# Side-chain replacements in a minibinder against TsaE

The target is the tRNA threonylcarbamoyladenosine biosynthesis protein TsaE from Paracoccaceae: MPNINAESPELELAGVVELADDAATARIGAALGAALAPGDAALLLGSLGAGKTALARAAIAARLRMAGRPPEDIPSPTFTLIQVYEADAPIWHADLYRLDGEDEVLELGLDEAFADAIVFVEWPEKLGALAPTRRLELSLTAPAKGGRRLDWRGKGGGWGRVAAVLERAS

The starting design is a 68-residue minibinder: LPGAEIIVERTPQKIVVTVEAEGQQVQAYWYYEPGVPIDPAEDRAAIERLAKPGLRTLKVLVRLARAA

Folding the sequences together gives this model.
Amino acid sequence: MPNINAESPELELAGVVELADDAATARIGAALGAALAPGDAALLLGSLGAGKTALARAAIAARLRMAGRPPEDIPSPTFTLIQVYEADAPIWHADLYRLDGEDEVLELGLDEAFADAIVFVEWPEKLGALAPTRRLELSLTAPAKGGRRLDWRGKGGGWGRVAAVLERAS
Amino acid sequence: LPGAEIIVERTPQKIVVTVEAEGQQVQAYWYYEPGVPIDPAEDRAAIERLAKPGLRTLKVLVRLARAA
Repeated sequence: MPNINAESPELELAGVVELADDAATARIGAALGAALAPGDAALLLGSLGAGKTALARAAIAARLRMAGRPPEDIPSPTFTLIQVYEADAPIWHADLYRLDGEDEVLELGLDEAFADAIVFVEWPEKLGALAPTRRLELSLTAPAKGGRRLDWRGKGGGWGRVAAVLERAS
Repeated sequence: LPGAEIIVERTPQKIVVTVEAEGQQVQAYWYYEPGVPIDPAEDRAAIERLAKPGLRTLKVLVRLARAA
């Protein structure tokens, strides 16, 4: 059997998904939630109102459904900084908008979460040097024509399954 | 953080652990495994595990609120 993986692990996986409406955002979020694993960090970039929270909530809801839980409202962590959900795996949803810098990130315990949990981070610019070197970067923008554009990039190794899901949804 | 309270709410599907102080609160959720009987020792362990990041976060929130 030929070795089919010899050339691929060195390339950064990246792509674009056009999201026509909120339902498309929810579908992509659900696909991500099903594909992510403990130790994966998804860093959500974009301006206020770009759809970051909606994407993360859809992913968390899908992960809970996959673990056999009924769907529920998933609160936003904008004012509480962090929400933690434990089902088949620990899931952290963090919104760092209100933080000043890296000292507070460490105080929250996010560095420990990156090692052991599925972590969604809004406003990941606040992480600075604490950003995990292996991460999924998800940038949401709102083009003038309407809808949303998702630019994604897997930094470091191990993003093949996530990339396949995102490419299939393109 | 003096005066922090830990409040536990149970539903058939989950535990919600709320930590609160000075008008701030943080919540965390532990979802029971479907079809598995609830072990009281595991229940207590989950509360302790969820309260820890909640109290850390609450300390930051209170500090931010005091600075505002």

The binder's third strand pairs with the target strand carrying Val84, Tyr85 and Glu86. The binder's helix lies across target Leu81, Trp92 and Leu108, near the charged Arg98, Glu107 and Glu112. Every structure and binding effect described here is predicted by computation, not measured. Replacements are always in the binder, and each step starts from the running best.

## Step 1: Lys14→Leu, Val26→Thr, Tyr32→Ile

Problem: What do these replacements in the second strand, third strand and following loop do?

Solution: Predicted binding is greatly reduced, so the starting design stays. No reliable complex emerges. Leu14 cannot keep lysine's salt bridge to target Glu72. Val26 only grazed target Thr80 and Ile82, and Tyr32 bonded to target Arg69 through its backbone, so the cause is unclear.

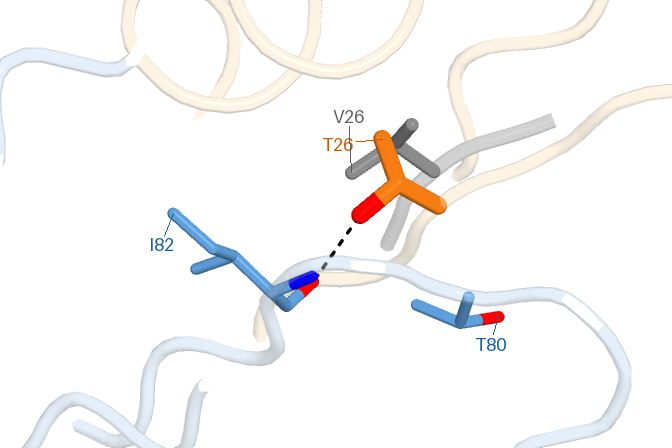
Val26→Thr beside target Thr80 and Ile82, with the old side chain gray, the new one orange and target residues blue. Each close-up shows one of several predicted models, with close polar atoms joined by dashes; the text counts only contacts that most of the models share.

## Step 2: Lys14→Arg, Tyr31→Arg, Leu50→Met, Leu61→Gln

Problem: How does the binder fare with these strand and helix replacements?

Solution: It is predicted to bind far more weakly, with no dependable placement, and the set is dropped. Tyr31 lay against target Leu64, Arg69 and Tyr85, where arginine may meet charge repulsion. Leu50 touched target Glu86, and polar Gln61 may be a poor substitute for leucine against target Thr80 and Leu81.

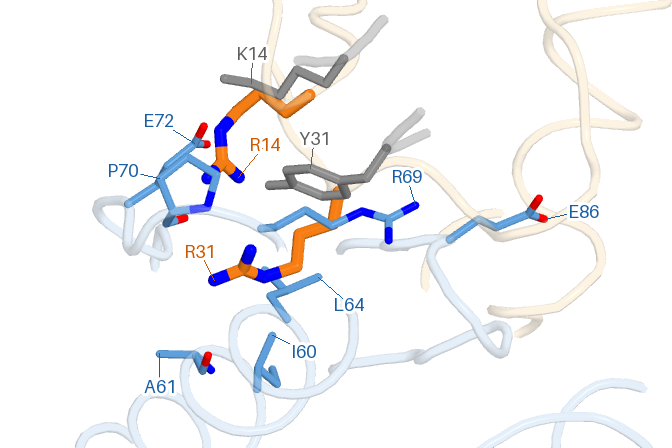
Tyr31→Arg and Lys14→Arg, laid onto the earlier pose, near target Leu64, Arg69, Glu72 and Glu86.

## Step 3: Gln13→Glu, Tyr29→Phe, Pro53→Thr

Problem: What follows from one replacement each in a loop, the third strand and the helix?

Solution: Predicted binding is improved, and all three enter the running best. Phe29 keeps tyrosine's contacts with target Pro75 and Tyr85 and its backbone bonds to Val84 and Glu86. Thr53 retains target Trp92 but loses Val84. Glu13 leaves target Pro70 and brushes Arg69, whose opposite charge may contribute.

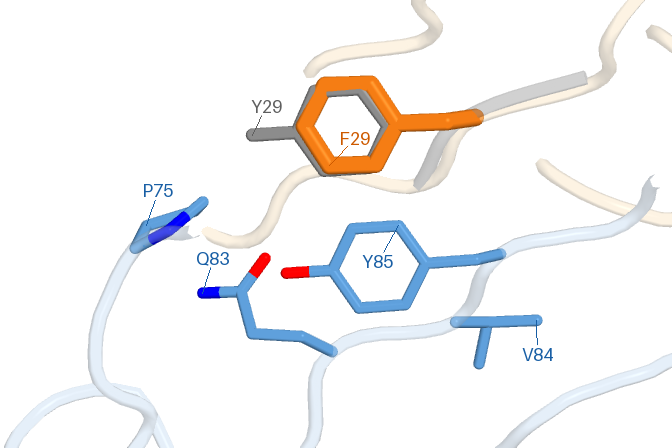
Tyr29→Phe among target Pro75, Gln83, Val84 and Tyr85.

## Step 4: Gln25→Met, Arg56→Met, Thr57→Val, Leu61→Met

Problem: What happens with these nonpolar side chains in the third strand and helix?

Solution: They are expected to hurt badly and are discarded. Met56 loses arginine's salt bridge to target Glu112 and its close fit against Glu107 and Leu108, a plausible cause. Val57 adds contact with target Ile82, while Met25 and Met61 behave much like their predecessors.

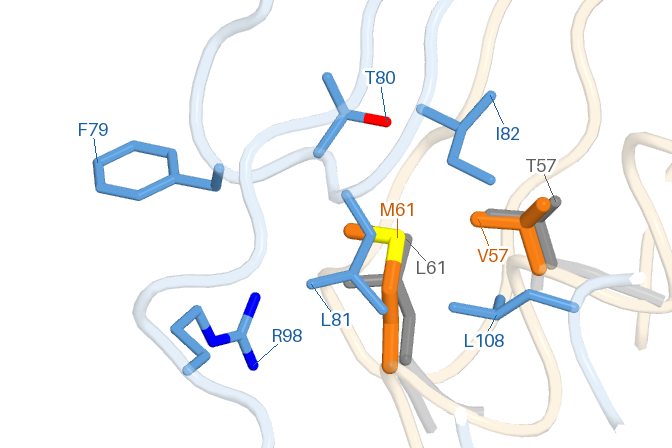
Thr57→Val and Leu61→Met near target Thr80, Leu81, Ile82 and Leu108.

## Step 5: Gln25→Asn, Tyr32→Phe, Leu50→Tyr, Arg63→Lys

Problem: How do three conservative replacements and a new helix ring affect binding?

Solution: The set is expected to reduce affinity sharply, leaving the running best in place. The complex cannot be modelled with confidence. Tyr50 may be too bulky where leucine met target Glu86, and Lys63 may not reproduce arginine's salt bridge to target Glu107.

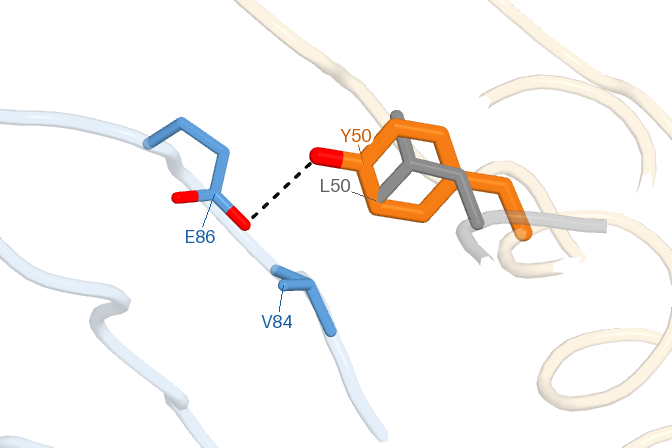
Leu50→Tyr beside target Val84 and Glu86.

## Step 6: Glu13→Gln, Ala21→Leu, Phe29→Tyr, Leu64→Arg

Problem: What comes of two reversions, a larger second-strand residue and a new helix charge?

Solution: Predicted binding is reduced, and none is kept. Arg64 gains salt bridges to target Asp100 and Glu104 and a hydrogen bond to the backbone of target Arg98. However, it gives up leucine's contact with target Leu81 and brings its charge close to that of Arg98, which may outweigh the gains. Gln13 slips away from target Arg69, Tyr29 keeps its contacts, and Leu21 makes none.

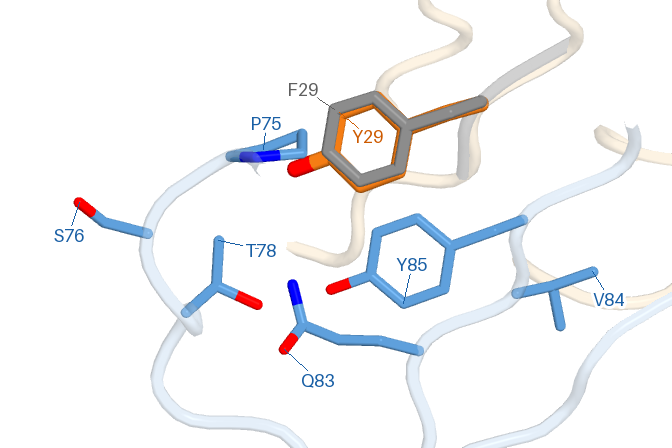
Phe29→Tyr near target Pro75, Gln83, Val84 and Tyr85.

## Step 7: Tyr31→Ala, Leu64→Arg

Problem: What if a third-strand ring is removed while the helix gains an arginine?

Solution: This variant is predicted to bind much more weakly and is set aside. It finds no convincing position on the target. Alanine cannot fill the space tyrosine occupied among target Leu64, Arg69, Tyr85 and Ala87, and Arg64 may again be repelled by target Arg98.

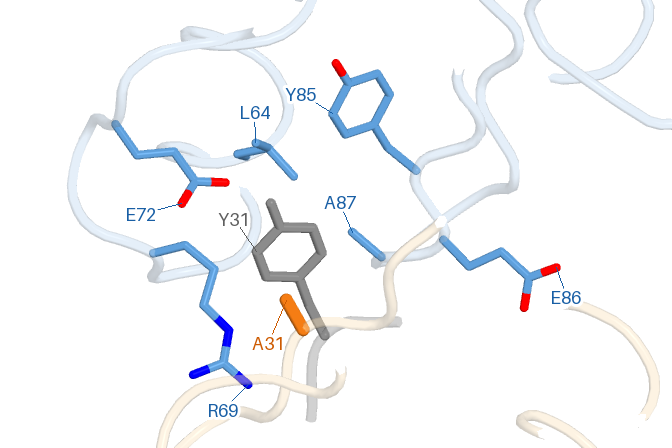
Tyr31→Ala, laid onto the earlier pose, among target Leu64, Arg69, Tyr85 and Ala87.

## Step 8: Lys14→Leu, Gln25→Met, Gln27→Arg, Pro34→Glu

Problem: How does binding respond to these strand and loop replacements?

Solution: They are expected to hurt, so the running best stands. Leu14 loses the salt bridge to target Glu72. Met25 and Arg27 only skim the target, as the glutamines did, and Glu34 touches target Gly68, as proline did. The lost bridge may matter, but it is not tested alone.

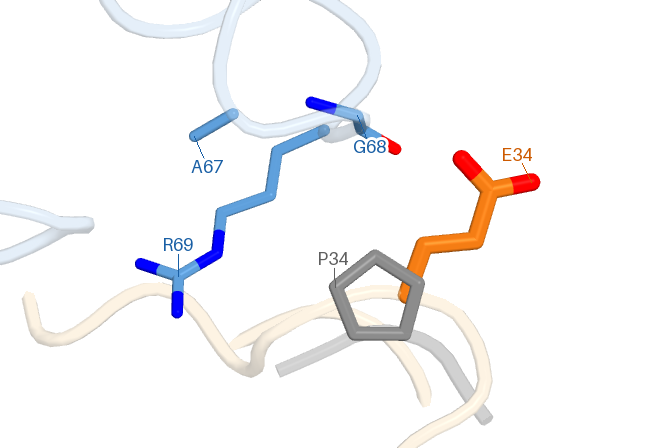
Pro34→Glu beside target Ala67, Gly68 and Arg69.

## Step 9: Thr53→Pro, Leu64→Arg

Problem: What does this pair of helix replacements do?

Solution: Predicted binding is greatly reduced, no trustworthy complex forms, and the pair is dropped. Thr53 touched target Trp92, but so did proline in the starting design. That makes Arg64, replacing a leucine that rested against target Leu81 and Arg98, the likelier cause.

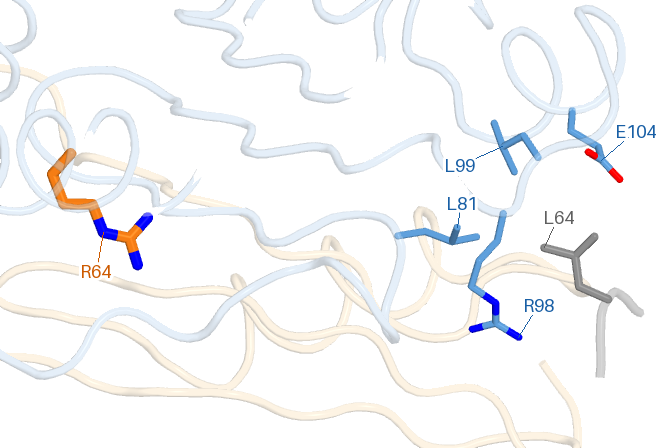
Leu64→Arg, laid onto the earlier pose, near target Leu81, Arg98 and Glu104.

## Step 10: Ala28→Gly, Lys59→Arg

Problem: What results from trimming a third-strand residue and exchanging one basic helix residue for another?

Solution: The pair is expected to enhance affinity and joins the running best. Gly28 and Arg59 only graze target Val84 and Glu107 respectively, as their predecessors did. Binder Leu50 now reaches target Val84, perhaps using room left by the missing methyl group, though neither replacement can be credited alone.

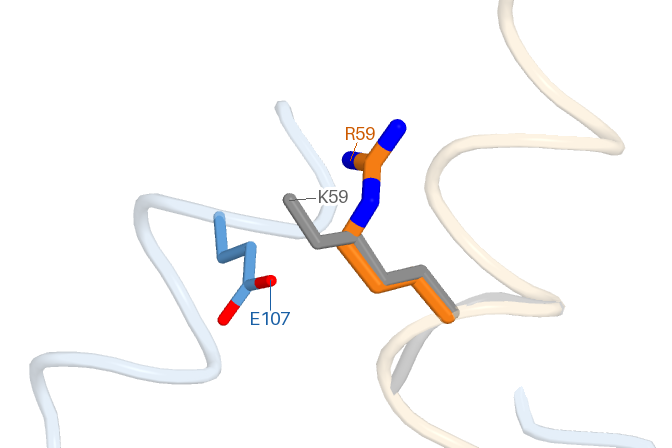
Lys59→Arg beside target Glu107.

## Step 11: Tyr31→Val, Arg49→Lys, Arg56→Lys

Problem: What is the effect of a third-strand valine and two helix lysines?

Solution: Much weaker binding is predicted, and the variant is discarded. Val31 keeps the backbone pairing with target Glu86 but loses the ring's packing against Leu64, Arg69, Tyr85 and Ala87. Lys49 preserves the salt bridge to target Glu86, whereas Lys56 loses both target Glu112 and Leu108. Positions 31 and 56 therefore look responsible.

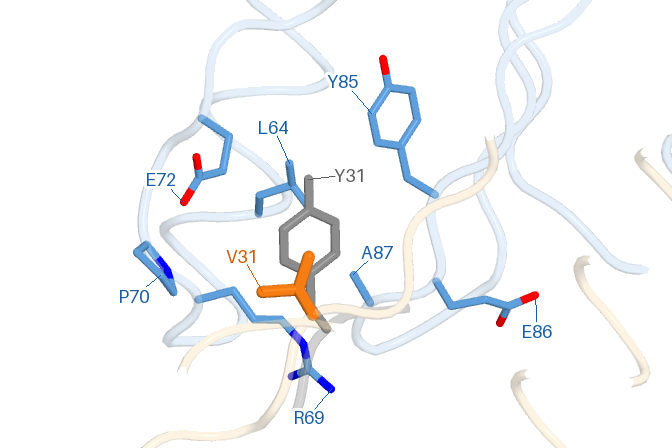
Tyr31→Val among target Leu64, Arg69, Tyr85 and Ala87.

## Step 12: Lys14→Gln, Trp30→Phe, Tyr32→Arg, Gly54→Ala

Problem: Where do these strand, loop and helix replacements leave the binder?

Solution: It is predicted to bind more tightly, and all four are carried forward. Phe30 lies against target Glu86, as tryptophan did, and Arg32 brushes target Arg69. Lys14 had already lost its target contact, and neither Gln14 nor Ala54 makes any. Alanine may steady the helix, where Thr53 gains target Val84 and Thr57 gains target Ile82, although binder Leu64 loses target Leu81.

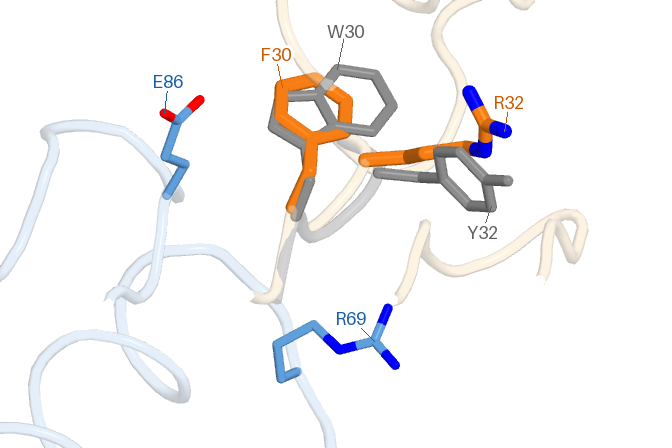
Trp30→Phe and Tyr32→Arg near target Arg69 and Glu86.

## Step 13: Phe29→Tyr, Phe30→Trp

Problem: What happens when these third-strand rings return to their starting forms?

Solution: The reversions are expected to reduce affinity and are not kept. Tyr29 holds its backbone bonds and target Tyr85 but loses Pro75 and Gln83. Trp30 still meets target Glu86, so its contacts reveal no penalty.

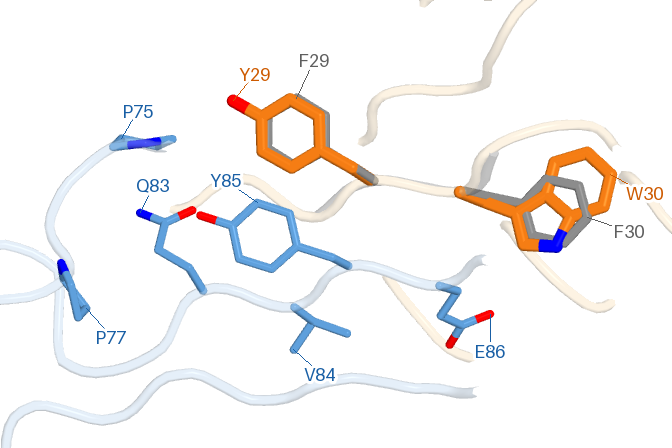
Phe29→Tyr and Phe30→Trp near target Pro75, Gln83, Tyr85 and Glu86.

## Step 14: Phe29→Tyr, Thr53→Pro

Problem: And if the strand tyrosine returns together with the helix proline?

Solution: Predicted binding is essentially unchanged, and the running best stays. Tyr29 loses target Pro75 but keeps Gln83 and Tyr85, while Pro53 matches threonine against target Val84 and Trp92. Both seem tolerated, which points toward Trp30 as the liability in step 13.

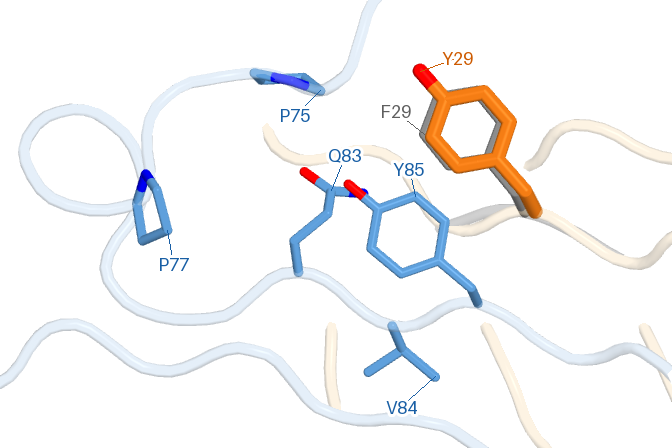
Phe29→Tyr beside target Pro75, Gln83 and Tyr85.

## Step 15: Glu13→His, Phe29→Lys, Tyr31→Gly, Leu50→Phe

Problem: How does the design fare with these loop, third-strand and helix replacements?

Solution: Predicted binding is severely reduced, so they are dropped. Without the rings at 29 and 31, both the packing against target Tyr85 and the backbone pairing disappear, suggesting that the rings hold the strand in place. His13 loses target Arg69, and Phe50 loses target Val84 and Glu86.

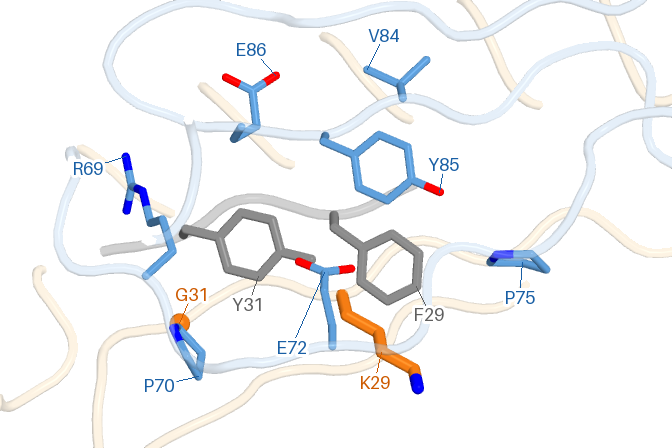
Tyr31→Gly and Phe29→Lys near target Arg69, Pro75, Tyr85 and Glu86.

## Step 16: Phe30→Trp, Thr53→Pro, Leu64→Arg

Problem: What do these strand and helix reversions do alongside a helix arginine?

Solution: They are expected to hurt greatly, and the running best is retained. Arg64 bonds to the backbone of target Arg98 but forms no salt bridge. Pro53 keeps its contacts, and Trp30 adds target Arg69. Binder Tyr31 trades its backbone pairing with target Glu86 for a bond to Arg69, and binder Thr57 loses target Ile82, suggesting a shifted fit.

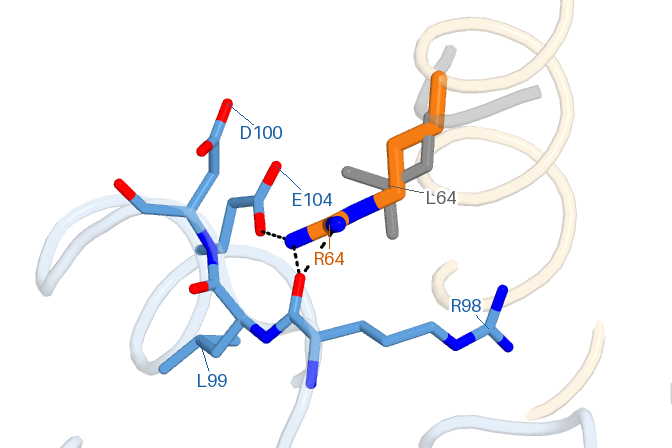
Leu64→Arg near target Arg98, Asp100 and Glu104.

## Step 17: Leu50→Lys, Val60→Trp

Problem: What follows from placing a charge and a large ring on the helix?

Solution: The variant is predicted to bind far more weakly, with no credible docking, and is not kept. Tryptophan probably overfills valine's place among target Leu81, Glu107 and Leu108. Lys50 could attract target Glu86 but may suit nonpolar Val84 less well than leucine does.

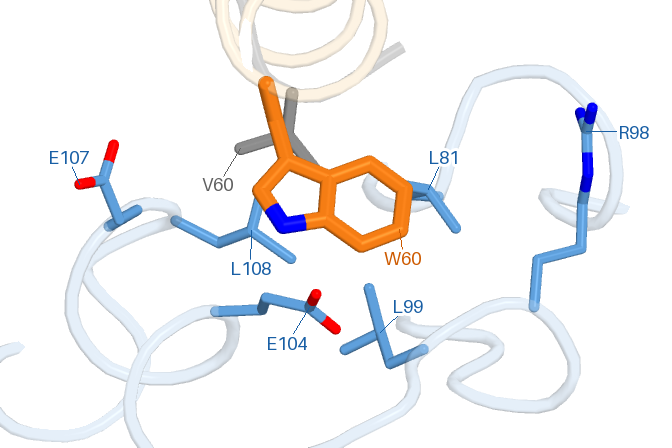
Val60→Trp among target Leu81, Glu107 and Leu108.

## What this target wants from a binder

The best design overall comes from step 12, carries the replacements of steps 3, 10 and 12, and is predicted to bind far more tightly than the start: LPGAEIIVERTPEQIVVTVEAEGQQVQGFFYREPGVPIDPAEDRAAIERLAKTALRTLRVLVRLARAA

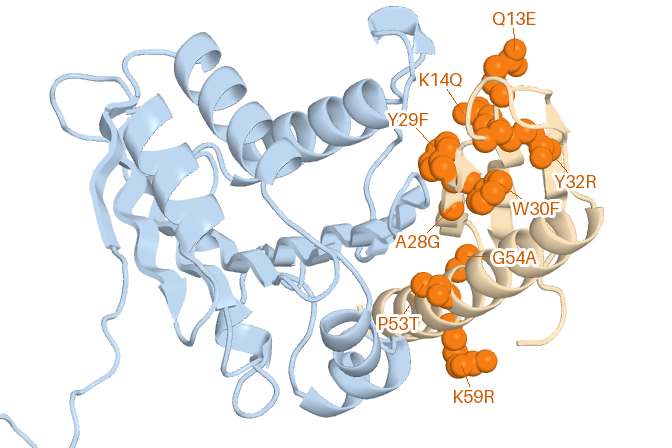
The whole final complex, with the target pale blue, the binder pale orange and side chains that differ from the start as orange spheres.

The predictions favor a binder strand paired with target Val84 and Glu86, with aromatic rings flanking target Tyr85. Position 29 accepts phenylalanine or tyrosine, while every variant lacking Tyr31 has much weaker predicted binding. Phenylalanine appears preferable to tryptophan at 30.

On the helix, they favor Leu50 and either threonine or proline at 53 over target Val84, with Thr57, Val60 and Leu61 around target Leu81. Arginines at 49, 56, 59 and 63 form salt bridges with the target's acidic residues: 49 with Glu86, 56 with Glu112, and the other two with Glu107. In the loop, binder Glu13 meets target Arg69.

Since replacements always come in groups, individual preferences remain inferences. The predictions argue against removing the rings at 29 and 31, replacing Leu50 or Arg56, putting a bulky ring at 60, or placing arginine at 64 beside target Arg98.